# Editing a minibinder against a helix-turn-helix DNA binding domain

The target is a helix-turn-helix DNA binding domain.

Target sequence: MTTTHVHVYRESREARNKRIAITAIDLLTRIVAGDISDPAAALARFHQERINEHVYWTQPSTMPYDPDQWLTANEMAEIADVEPGTVQKWNHRGYITSSEAHDGTKLYNVGEVNRLLAKRQRRQD

Starting binder: DDAIAKEIFRLLFIVFEIIDEEYFETFRELFKKGDKDALKEFIKKKLEETKDSFTKRLFKVFEYVFDYLKDNGFNFWDFFND

Computed backbone of the complex, before any changes:
């Protein structure tokens, strides 16, 4: 970005995410106060406005699974579209937890992976 | 109905993680345990301590939504297992 005296500011990721969070809270406040006649339509418009600015992480998860489900690294890798080793590295680095199946197989939580993926998407401009 | 309440809570938790990542996991763990008294105490403490008006509004919305679900007989713990 070269300097000019005309300020064309590109929002930082942090500023954008905070603006979106403020917008969401304003909407949710009005919904719970009963000030919106069609909350489903208002939420859909909120998500579409985010899509129009190329932000996709406000939408409901599109992964067809239970966030309380625990999967092997191979199963998780398939639904998350990553390598199984990536899931294991996430666990090693402390980004997600592991559990143990009755046979000793390591399992990883769907909800944790979903939140990790959503957080990574929010950091992309 | 329940679909709208689920979407409200889902979006609130996303917003919470963005705004207050430091305390998000603490709140989420209390929520998972179903410890309603600890959650109410956490919210009350954050409302008293926080000077940021936006963070205060976040916790007020959680209070309003909890009251709404309770008044309508919704088991909000099952709600967050989705």
């Amino acid at each position: 970005m070269t300097t000019t005296h005309v300020h064309v500011y590109r929002e930082s990721r942090e500023a954008r995410n905070k603006r979106i969070a403020i917008t969401a809270i304003d909407l949710l406040t009005r919904i719970v106060a009963g000030d919106i006649s069609d909350p489903a339509a208002a939420l859909a418009r909120f998500h579409q406005e985010r899509i129009n600015e190329h932000v996709y992480w406000t939408q409901p998860s599109t992964m067809p699974y239970d966030p309380d489900q625990w999967l092997t690294a191979n199963e998780m890798a398939e639904i998350a579209d990553v390598e199984p080793g990536t899931v294991q590295k996430w666990n090693h680095r402390g980004y997600i937890t592991s559990s143990e199946a009755h046979d000793g197989t390591k399992l990883y939580n769907v909800g944790e992976v979903n939140r990790l993926l959503a957080k990574r998407q929010r950091r992309q401009d | 109905d329940d679909a709208i309440a689920k979407e409200i809570f889902r979006l609130l938790f996303i917003v919470f993680e963005i705004i207050d990542e430091e305390y998000f996991e603490t709140f989420r763990e209390l929520f998972k345990k179903g410890d309603k008294d600890a959650l109410k105490e956490f919210i009350k403490k954050k409302l008293e301590e926080t000077k940021d008006s936006f963070t205060k509004r976040l916790f007020k919305v959680f209070e309003y939504v909890f009251d709404y679900l309770k008044d309508n007989g919704f088991n909000f713990w099952d709600f967050f297992n989705d």

Every structure and binding outcome here is computed from modelled interfaces, not measured.

## p.Lys6Tyr, p.Phe24Tyr, p.Arg57Lys

True or false: relative to the starting design, these edits are predicted to favor binding.

Result: True, and this variant becomes the running best.

In binder helix 4, Lys57 keeps arginine's positive charge, its salt bridge to target Asp26 and its packing against Ile25. Neither new tyrosine holds a steady contact, and binder Ile4 loses target Pro39, so the contacts do not explain the gain.

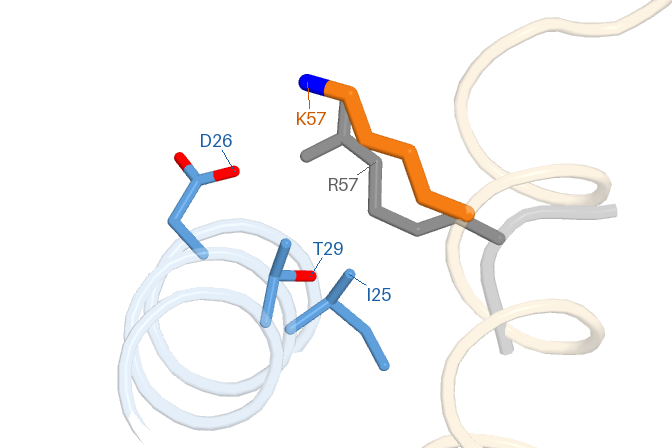
p.Arg57Lys, with the old side chain gray, the new one orange, and target Ile25, Asp26 and Thr29 blue. The close-ups each come from a single predicted structure, whose polar contacts are dashed; the text follows the consensus of the predictions, so the two can differ.

## p.Ile19Asp, p.Phe54Met

Does this pair leave predicted binding intact?

Result: No, it impairs it severely and is dropped.

In helix 1, Ile19 rests against target Ala21, whereas Asp19 only grazes Lys18. Met54 keeps phenylalanine's contact with target Ile22 and adds Ala21, and the binder shifts. Placing a charge against a nonpolar patch may be costly, though neither edit is isolated.

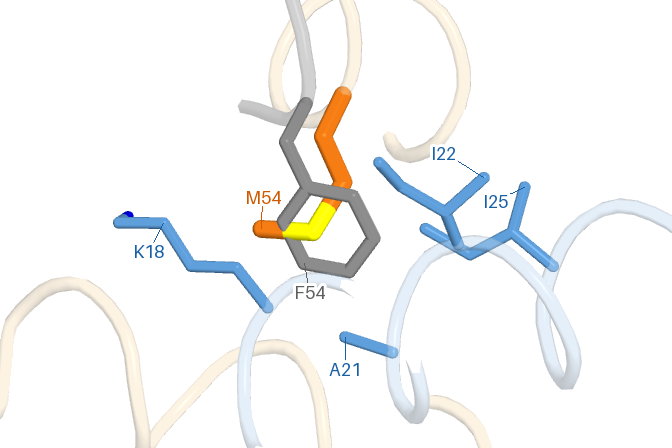
p.Phe54Met near target Ala21 and Ile22, with the old binder overlaid on the new pose.

## p.Ile4Leu, p.Val15Ala

Are these edits expected to give the target a stronger partner than the running best?

Result: No, an equivalent one, so they are not kept.

Binder position 4 trades target Ala40 for Pro39, while Ala15 still reaches target Ala21 and Ile25, as valine does. Both helix 1 sites seem to tolerate modest nonpolar changes.

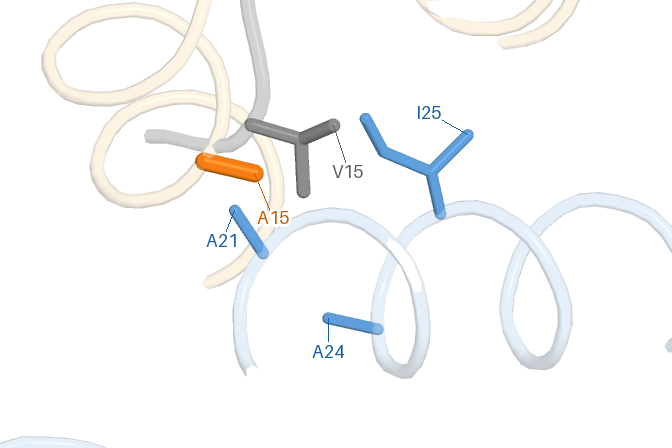
p.Val15Ala with target Ala21, Ala24 and Ile25.

## p.Arg10Tyr, p.Val15Leu, p.Leu58Trp

How do these edits change predicted affinity?

Result: They probably lower it sharply, and are discarded.

The variant cannot be placed reliably on the target. In the running best, Arg10 hydrogen-bonds to the backbone of target Thr58 and Gln59, while binder Val15 and Leu58 both meet target Ile25. Enlarging both may crowd that surface.

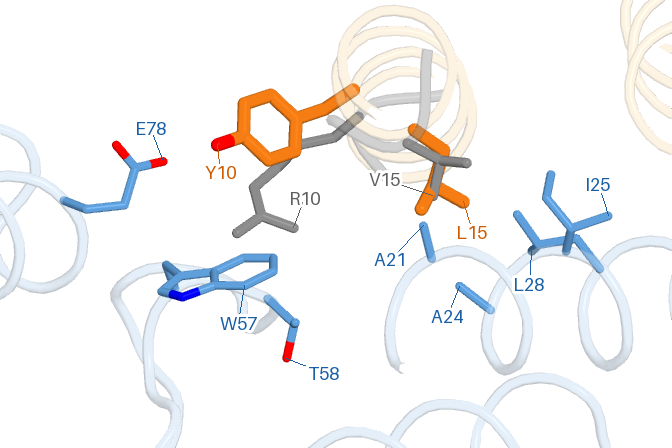
p.Arg10Tyr and p.Val15Leu placed on the earlier pose, near target Ala21, Ile25, Trp57 and Thr58.

## p.Ile19Leu, p.Phe54Tyr

Is this variant predicted to bind better or worse than the running best?

Result: Better, and both edits carry forward.

Leu19 preserves the nonpolar contact with target Ala21, and Tyr54 adds target Ile25 to phenylalanine's Ile22 contact. Binder Val61 also gains Ile25 as Lys57 loses it. The rearranged packing may suit this hydrophobic stretch, but credit cannot be divided between the edits.

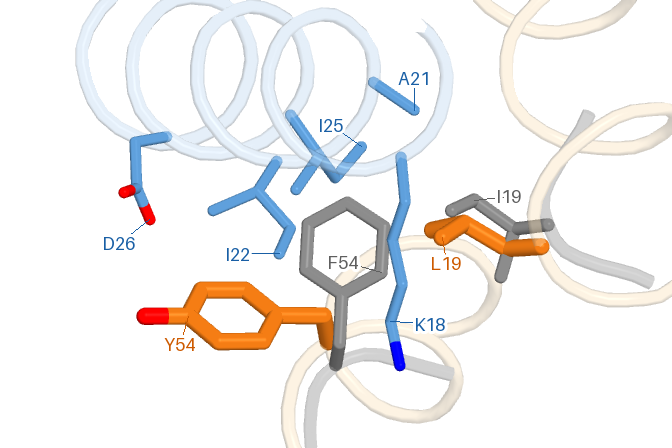
p.Phe54Tyr and p.Ile19Leu near target Ala21, Ile22 and Ile25, with the old binder superimposed on the new pose.

## p.Arg10Asn, p.Tyr54Asn, p.Val65Met

Do these edits render the binder less effective in the predictions?

Result: No, more effective, and this variant becomes the running best.

Asn10 stays against target Pro60 but lacks arginine's hydrogen bond to the backbone of Thr58, a residue that binder Ile14 now contacts. Asn54 keeps target Ile22 and loses Ile25, while Met65, like valine, only brushes target Val32. These contacts offer no clear reason for the improvement.

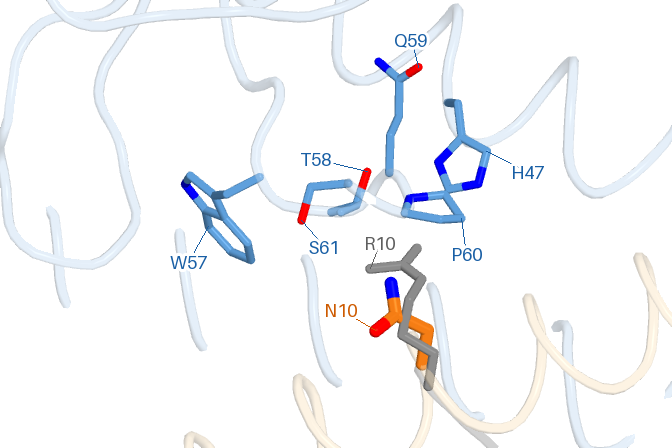
p.Arg10Asn with target Thr58, Gln59 and Pro60.

## p.Glu7Phe, p.Leu58Phe

True or false: relative to the running best, this pair is predicted to favor binding.

Result: False; it strongly disfavors modelled binding and is dropped.

In helix 1, Phe7 lies against target Leu43, His47 and Pro60 but cannot reproduce glutamate's hydrogen bond to His47. Phe58 retains leucine's contact with target Ile25, yet the binder moves and its Val61 loses target Ile25 and Val32. Both the missing bond and the added bulk could contribute.

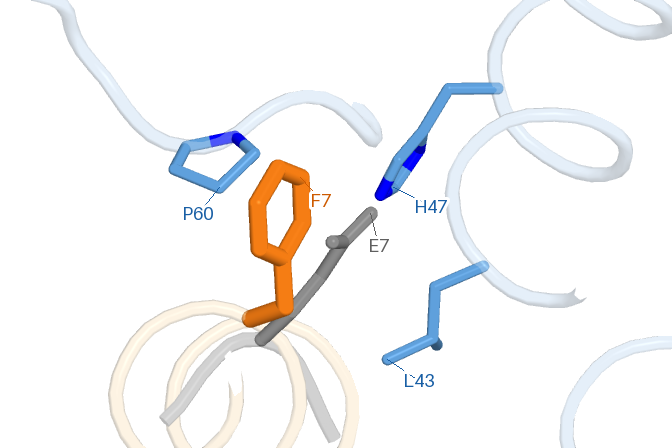
p.Glu7Phe near target Leu43, His47 and Pro60, with the old binder overlaid on the new pose.

## p.Ile14Phe, p.Lys57Tyr, p.Tyr64Thr

Do these edits leave predicted binding intact?

Result: No, they impair it greatly, and none is kept.

Ile14 sits against target Trp57 and Thr58, whereas Phe14 merely skims Ile20. Neutral Tyr57 forfeits the salt bridge to target Asp26, and Thr64 hardly reaches target Val32, which tyrosine covers. Any of these losses could matter.

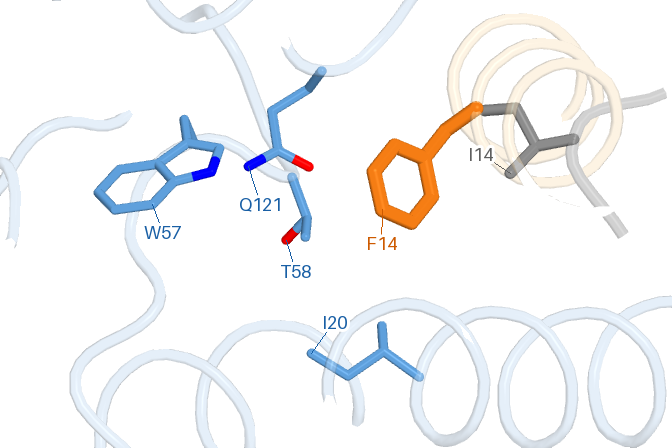
p.Ile14Phe with target Ile20, Trp57 and Thr58.

## p.Leu12Ala, p.Ile14Ala

Is this pair expected to give the target a stronger partner?

Result: No, a weaker one, so the running best stands.

Ala12 nearly loses leucine's contact with target Leu28, and Ala14 keeps target Trp57 but not Thr58. The binder settles differently, without its Glu7 hydrogen bond to target His47. The shorter side chains may leave helix 1 less well supported.

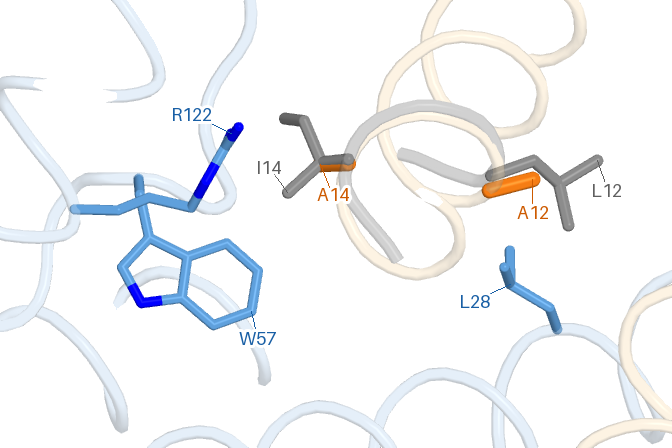
p.Ile14Ala and p.Leu12Ala near target Leu28 and Trp57, with the old binder superimposed on the new pose.

## p.Asn10Ser, p.Ile18Val, p.Asn54Glu

How does this combination change computed affinity?

Result: It probably lowers it, and is set aside.

Ser10 and Val18 keep their predecessors' contacts. Glu54 still meets target Ile22 but brings a negative charge near Asp26, which may repel it. Binder Glu7 also loses its hydrogen bond to target His47.

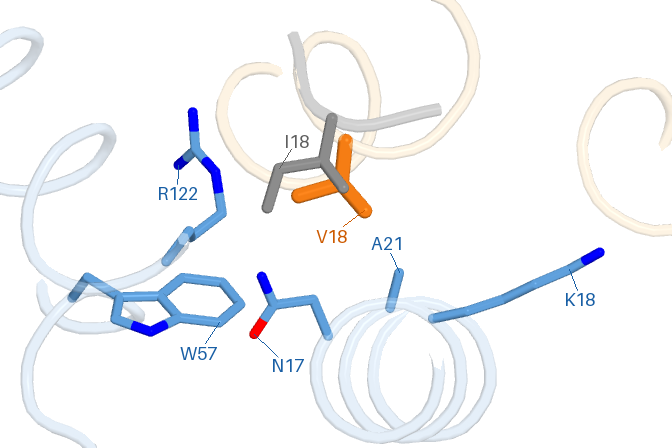
p.Ile18Val near target Asn17, Ala21 and Trp57, with the old binder overlaid on the new pose.

## p.Ile8Met, p.Ile14Phe, p.Tyr64Leu

Is this variant expected to bind better or worse than the running best?

Result: Worse, so it is not adopted.

Met8 adds target Ile31 to its Leu28 contact, and Leu64 retains target Val32. Phe14 keeps target Trp57 but exchanges Thr58 for Ile20 and Ala21. The pose changes, and binder Asn10 leaves target Pro60. New contacts need not mean a better fit: the ring may be displacing helix 1.

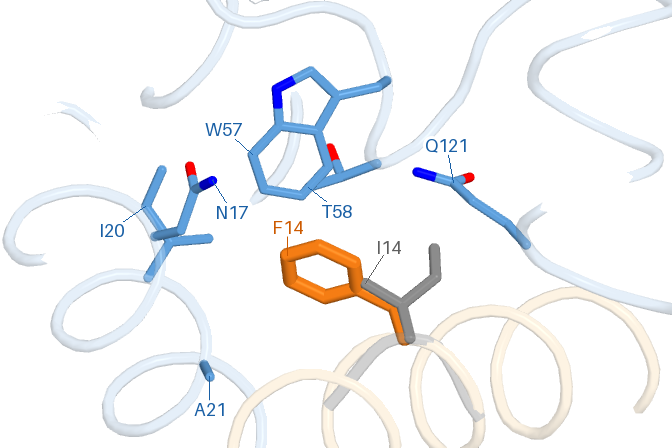
p.Ile14Phe near target Ile20, Ala21 and Trp57, with the old binder superimposed on the new pose.

## p.Ile4Trp, p.Glu7Met, p.Leu12Met

Do these edits make the binder less effective at modelled binding?

Result: Yes, far less effective, and they are discarded.

Trp4 adds target Pro39 alongside Ala40. Met7 keeps target Leu43 but loses the His47 hydrogen bond, and Met12 slips almost off target Leu28. Binder Leu58 and Val61 also lose target Ile25. Extra packing near the helix's start apparently cannot offset these losses.

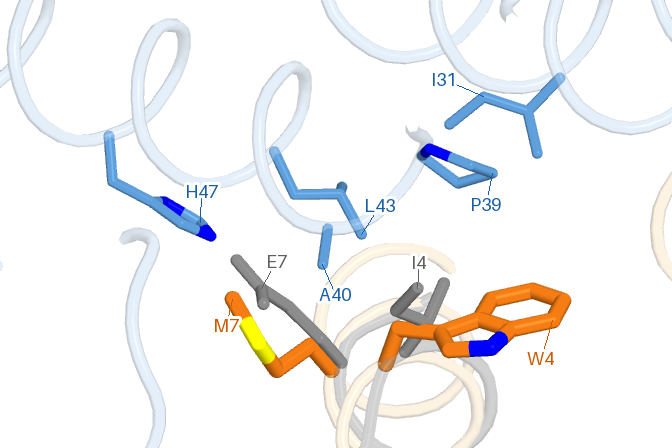
p.Ile4Trp and p.Glu7Met near target Pro39, Ala40, Leu43 and His47, with the old binder overlaid on the new pose.

## p.Glu17Lys, p.Ile18Val, p.Lys57Tyr

True or false: these edits would favor predicted binding over the running best.

Result: False; they heavily disfavor it and are dropped.

No dependable pose emerges, so the new contacts are unknown. In the running best, Glu17 only grazes target His102, Ile18 nestles against target Asn17, Ala21 and Trp57, and Lys57 pairs with target Asp26. Removing lysine's charge is one plausible cause.

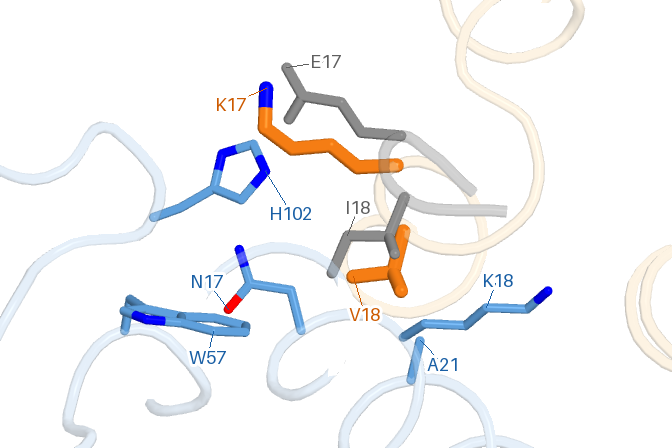
p.Ile18Val and p.Glu17Lys placed on the earlier pose, near target Asn17, Ala21, Trp57 and His102.

## p.Asn54Tyr, p.Tyr64Val

Does this pair leave predicted binding intact?

Result: Yes, essentially untouched, and the running best stays.

Tyr54 adds target Ile25 to Ile22, while binder Val15 loses Ile25. Val64 keeps tyrosine's contact with target Val32, joined by binder Met65. Both helix 4 positions appear tolerant, although opposing effects could cancel.

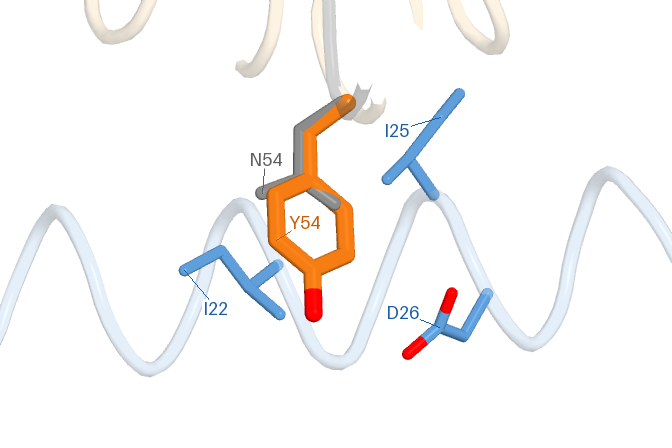
p.Asn54Tyr with target Ile22, Ile25 and Asp26.

## p.Glu7Trp, p.Lys57Tyr, p.Val61Met

Are these edits predicted to give the target a stronger partner?

Result: No, a much weaker one, and none carries forward.

Trp7 contacts target Leu43 and Pro60 without the His47 hydrogen bond. Tyr57 trades the salt bridge to target Asp26 for packing against Ile25, which binder positions 58 and 61 both lose. Aromatic packing seems a poor substitute for these polar pairings.

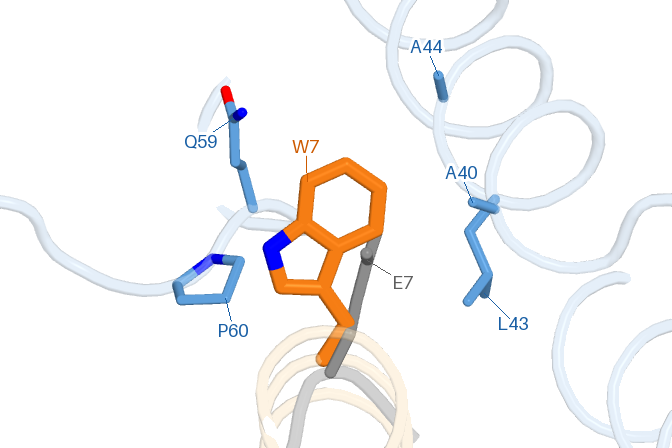
p.Glu7Trp near target Leu43 and Pro60, with the old binder superimposed on the new pose.

## p.Leu12Ala, p.Thr55Leu

How does this pair change predicted affinity?

Result: It probably leaves it unchanged, and is not kept.

Ala12 again scarcely reaches target Leu28, and position 55 has no lasting contact before or after. Binder Glu17 and Glu21 gain salt bridges to target Arg122 and Arg123, respectively, which may compensate. This tolerance points to p.Ile14Ala as the likelier liability in the earlier double-alanine variant.

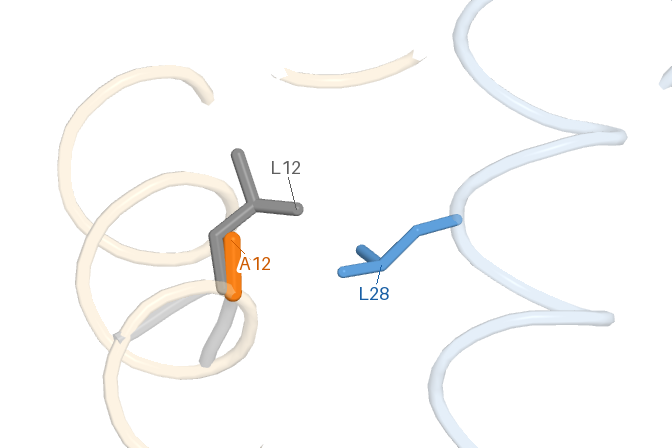
p.Leu12Ala near target Leu28, with the old binder overlaid on the new pose.

## p.Tyr6Phe, p.Leu19Tyr, p.Leu58Phe

Is this variant modelled to bind better or worse than the running best?

Result: Far worse, so it is set aside.

In the running best, Tyr6 touches target Pro60 and Thr62; Phe6 keeps only Pro60. Position 19 moves from target Ala21 to Ile25, which Phe58 still contacts, and the binder shifts. The rings may be competing for room around Ile25.

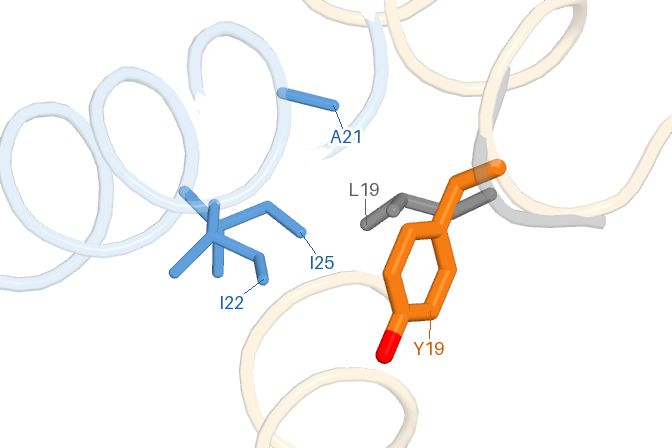
p.Leu19Tyr near target Ala21, Ile22 and Ile25, with the old binder superimposed on the new pose.

## p.Lys57Arg, p.Trp77Leu

Is this pair predicted to render the binder less effective?

Result: No, about equally effective, and the running best stands.

Arg57 preserves the salt bridge to target Asp26 and adds packing against Ile25, Asp26 and Thr29. Position 77, in helix 5, makes no steady contact either way. Positive charge at binder position 57 seems to matter more than which residue supplies it.

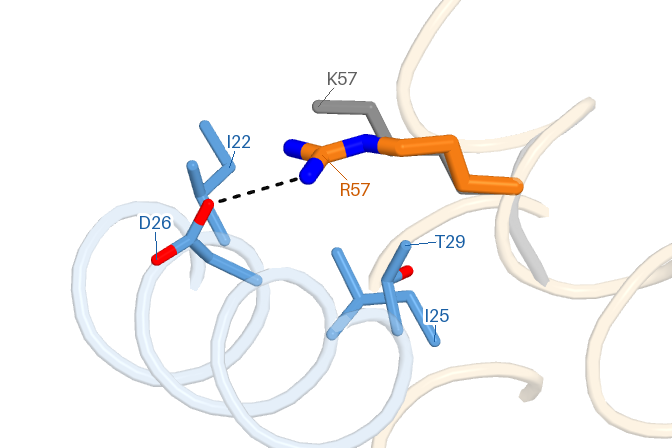
p.Lys57Arg near target Ile25, Asp26 and Thr29, with the old binder overlaid on the new pose.

## p.Glu7Leu, p.Ile18Thr

True or false: relative to the running best, this pair is expected to favor binding.

Result: False; predicted binding is far poorer, and both edits are dropped.

The variant has no trustworthy pose. Leucine cannot supply Glu7's hydrogen bond to target His47, and threonine offers less nonpolar surface where Ile18 meets target Ala21 and Trp57. Either change could be responsible.

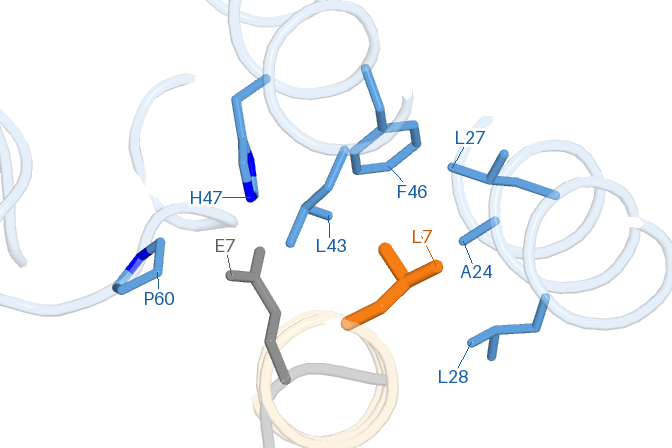
p.Glu7Leu with target Leu43, Phe46, His47 and Pro60.

## The final design and what the target wants

The overall best is the variant made by p.Arg10Asn, p.Tyr54Asn and p.Val65Met, which also inherits p.Lys6Tyr, p.Ile19Leu, p.Phe24Tyr and p.Arg57Lys. It is predicted to bind far better than the starting design.

Final sequence: DDAIAYEIFNLLFIVFEILDEEYYETFRELFKKGDKDALKEFIKKKLEETKDSNTKKLFKVFEYMFDYLKDNGFNFWDFFND

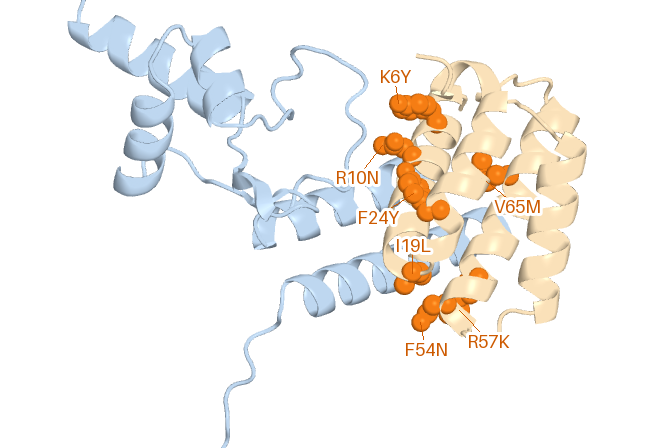
The final complex, with the target pale blue, the binder pale orange and side chains that differ from the start as orange spheres.

The predictions favor a largely aliphatic face on binder helices 1 and 4. Binder Ile8, Leu11, Val15, Leu19, Leu58 and Val61 cover the target helix around Ala21, Ile25 and Leu28, while binder Ile14 and Ile18 meet target Trp57. They also favor polar partners beside that face: glutamate at binder position 7 for target His47, and lysine or arginine at 57 for target Asp26.

Because the edits come in groups, preferences for single positions are inferences. The predictions argue against hydrophobic replacements for binder Glu7, aromatic rings at 14, 19, 57 or 58, smaller side chains at 14 or 18, and negative charge at 19 or 54. Binder positions 4, 10, 12, 15, 54 and 64 allow some variation, and the favored designs keep both the aliphatic packing and the polar pairings in place.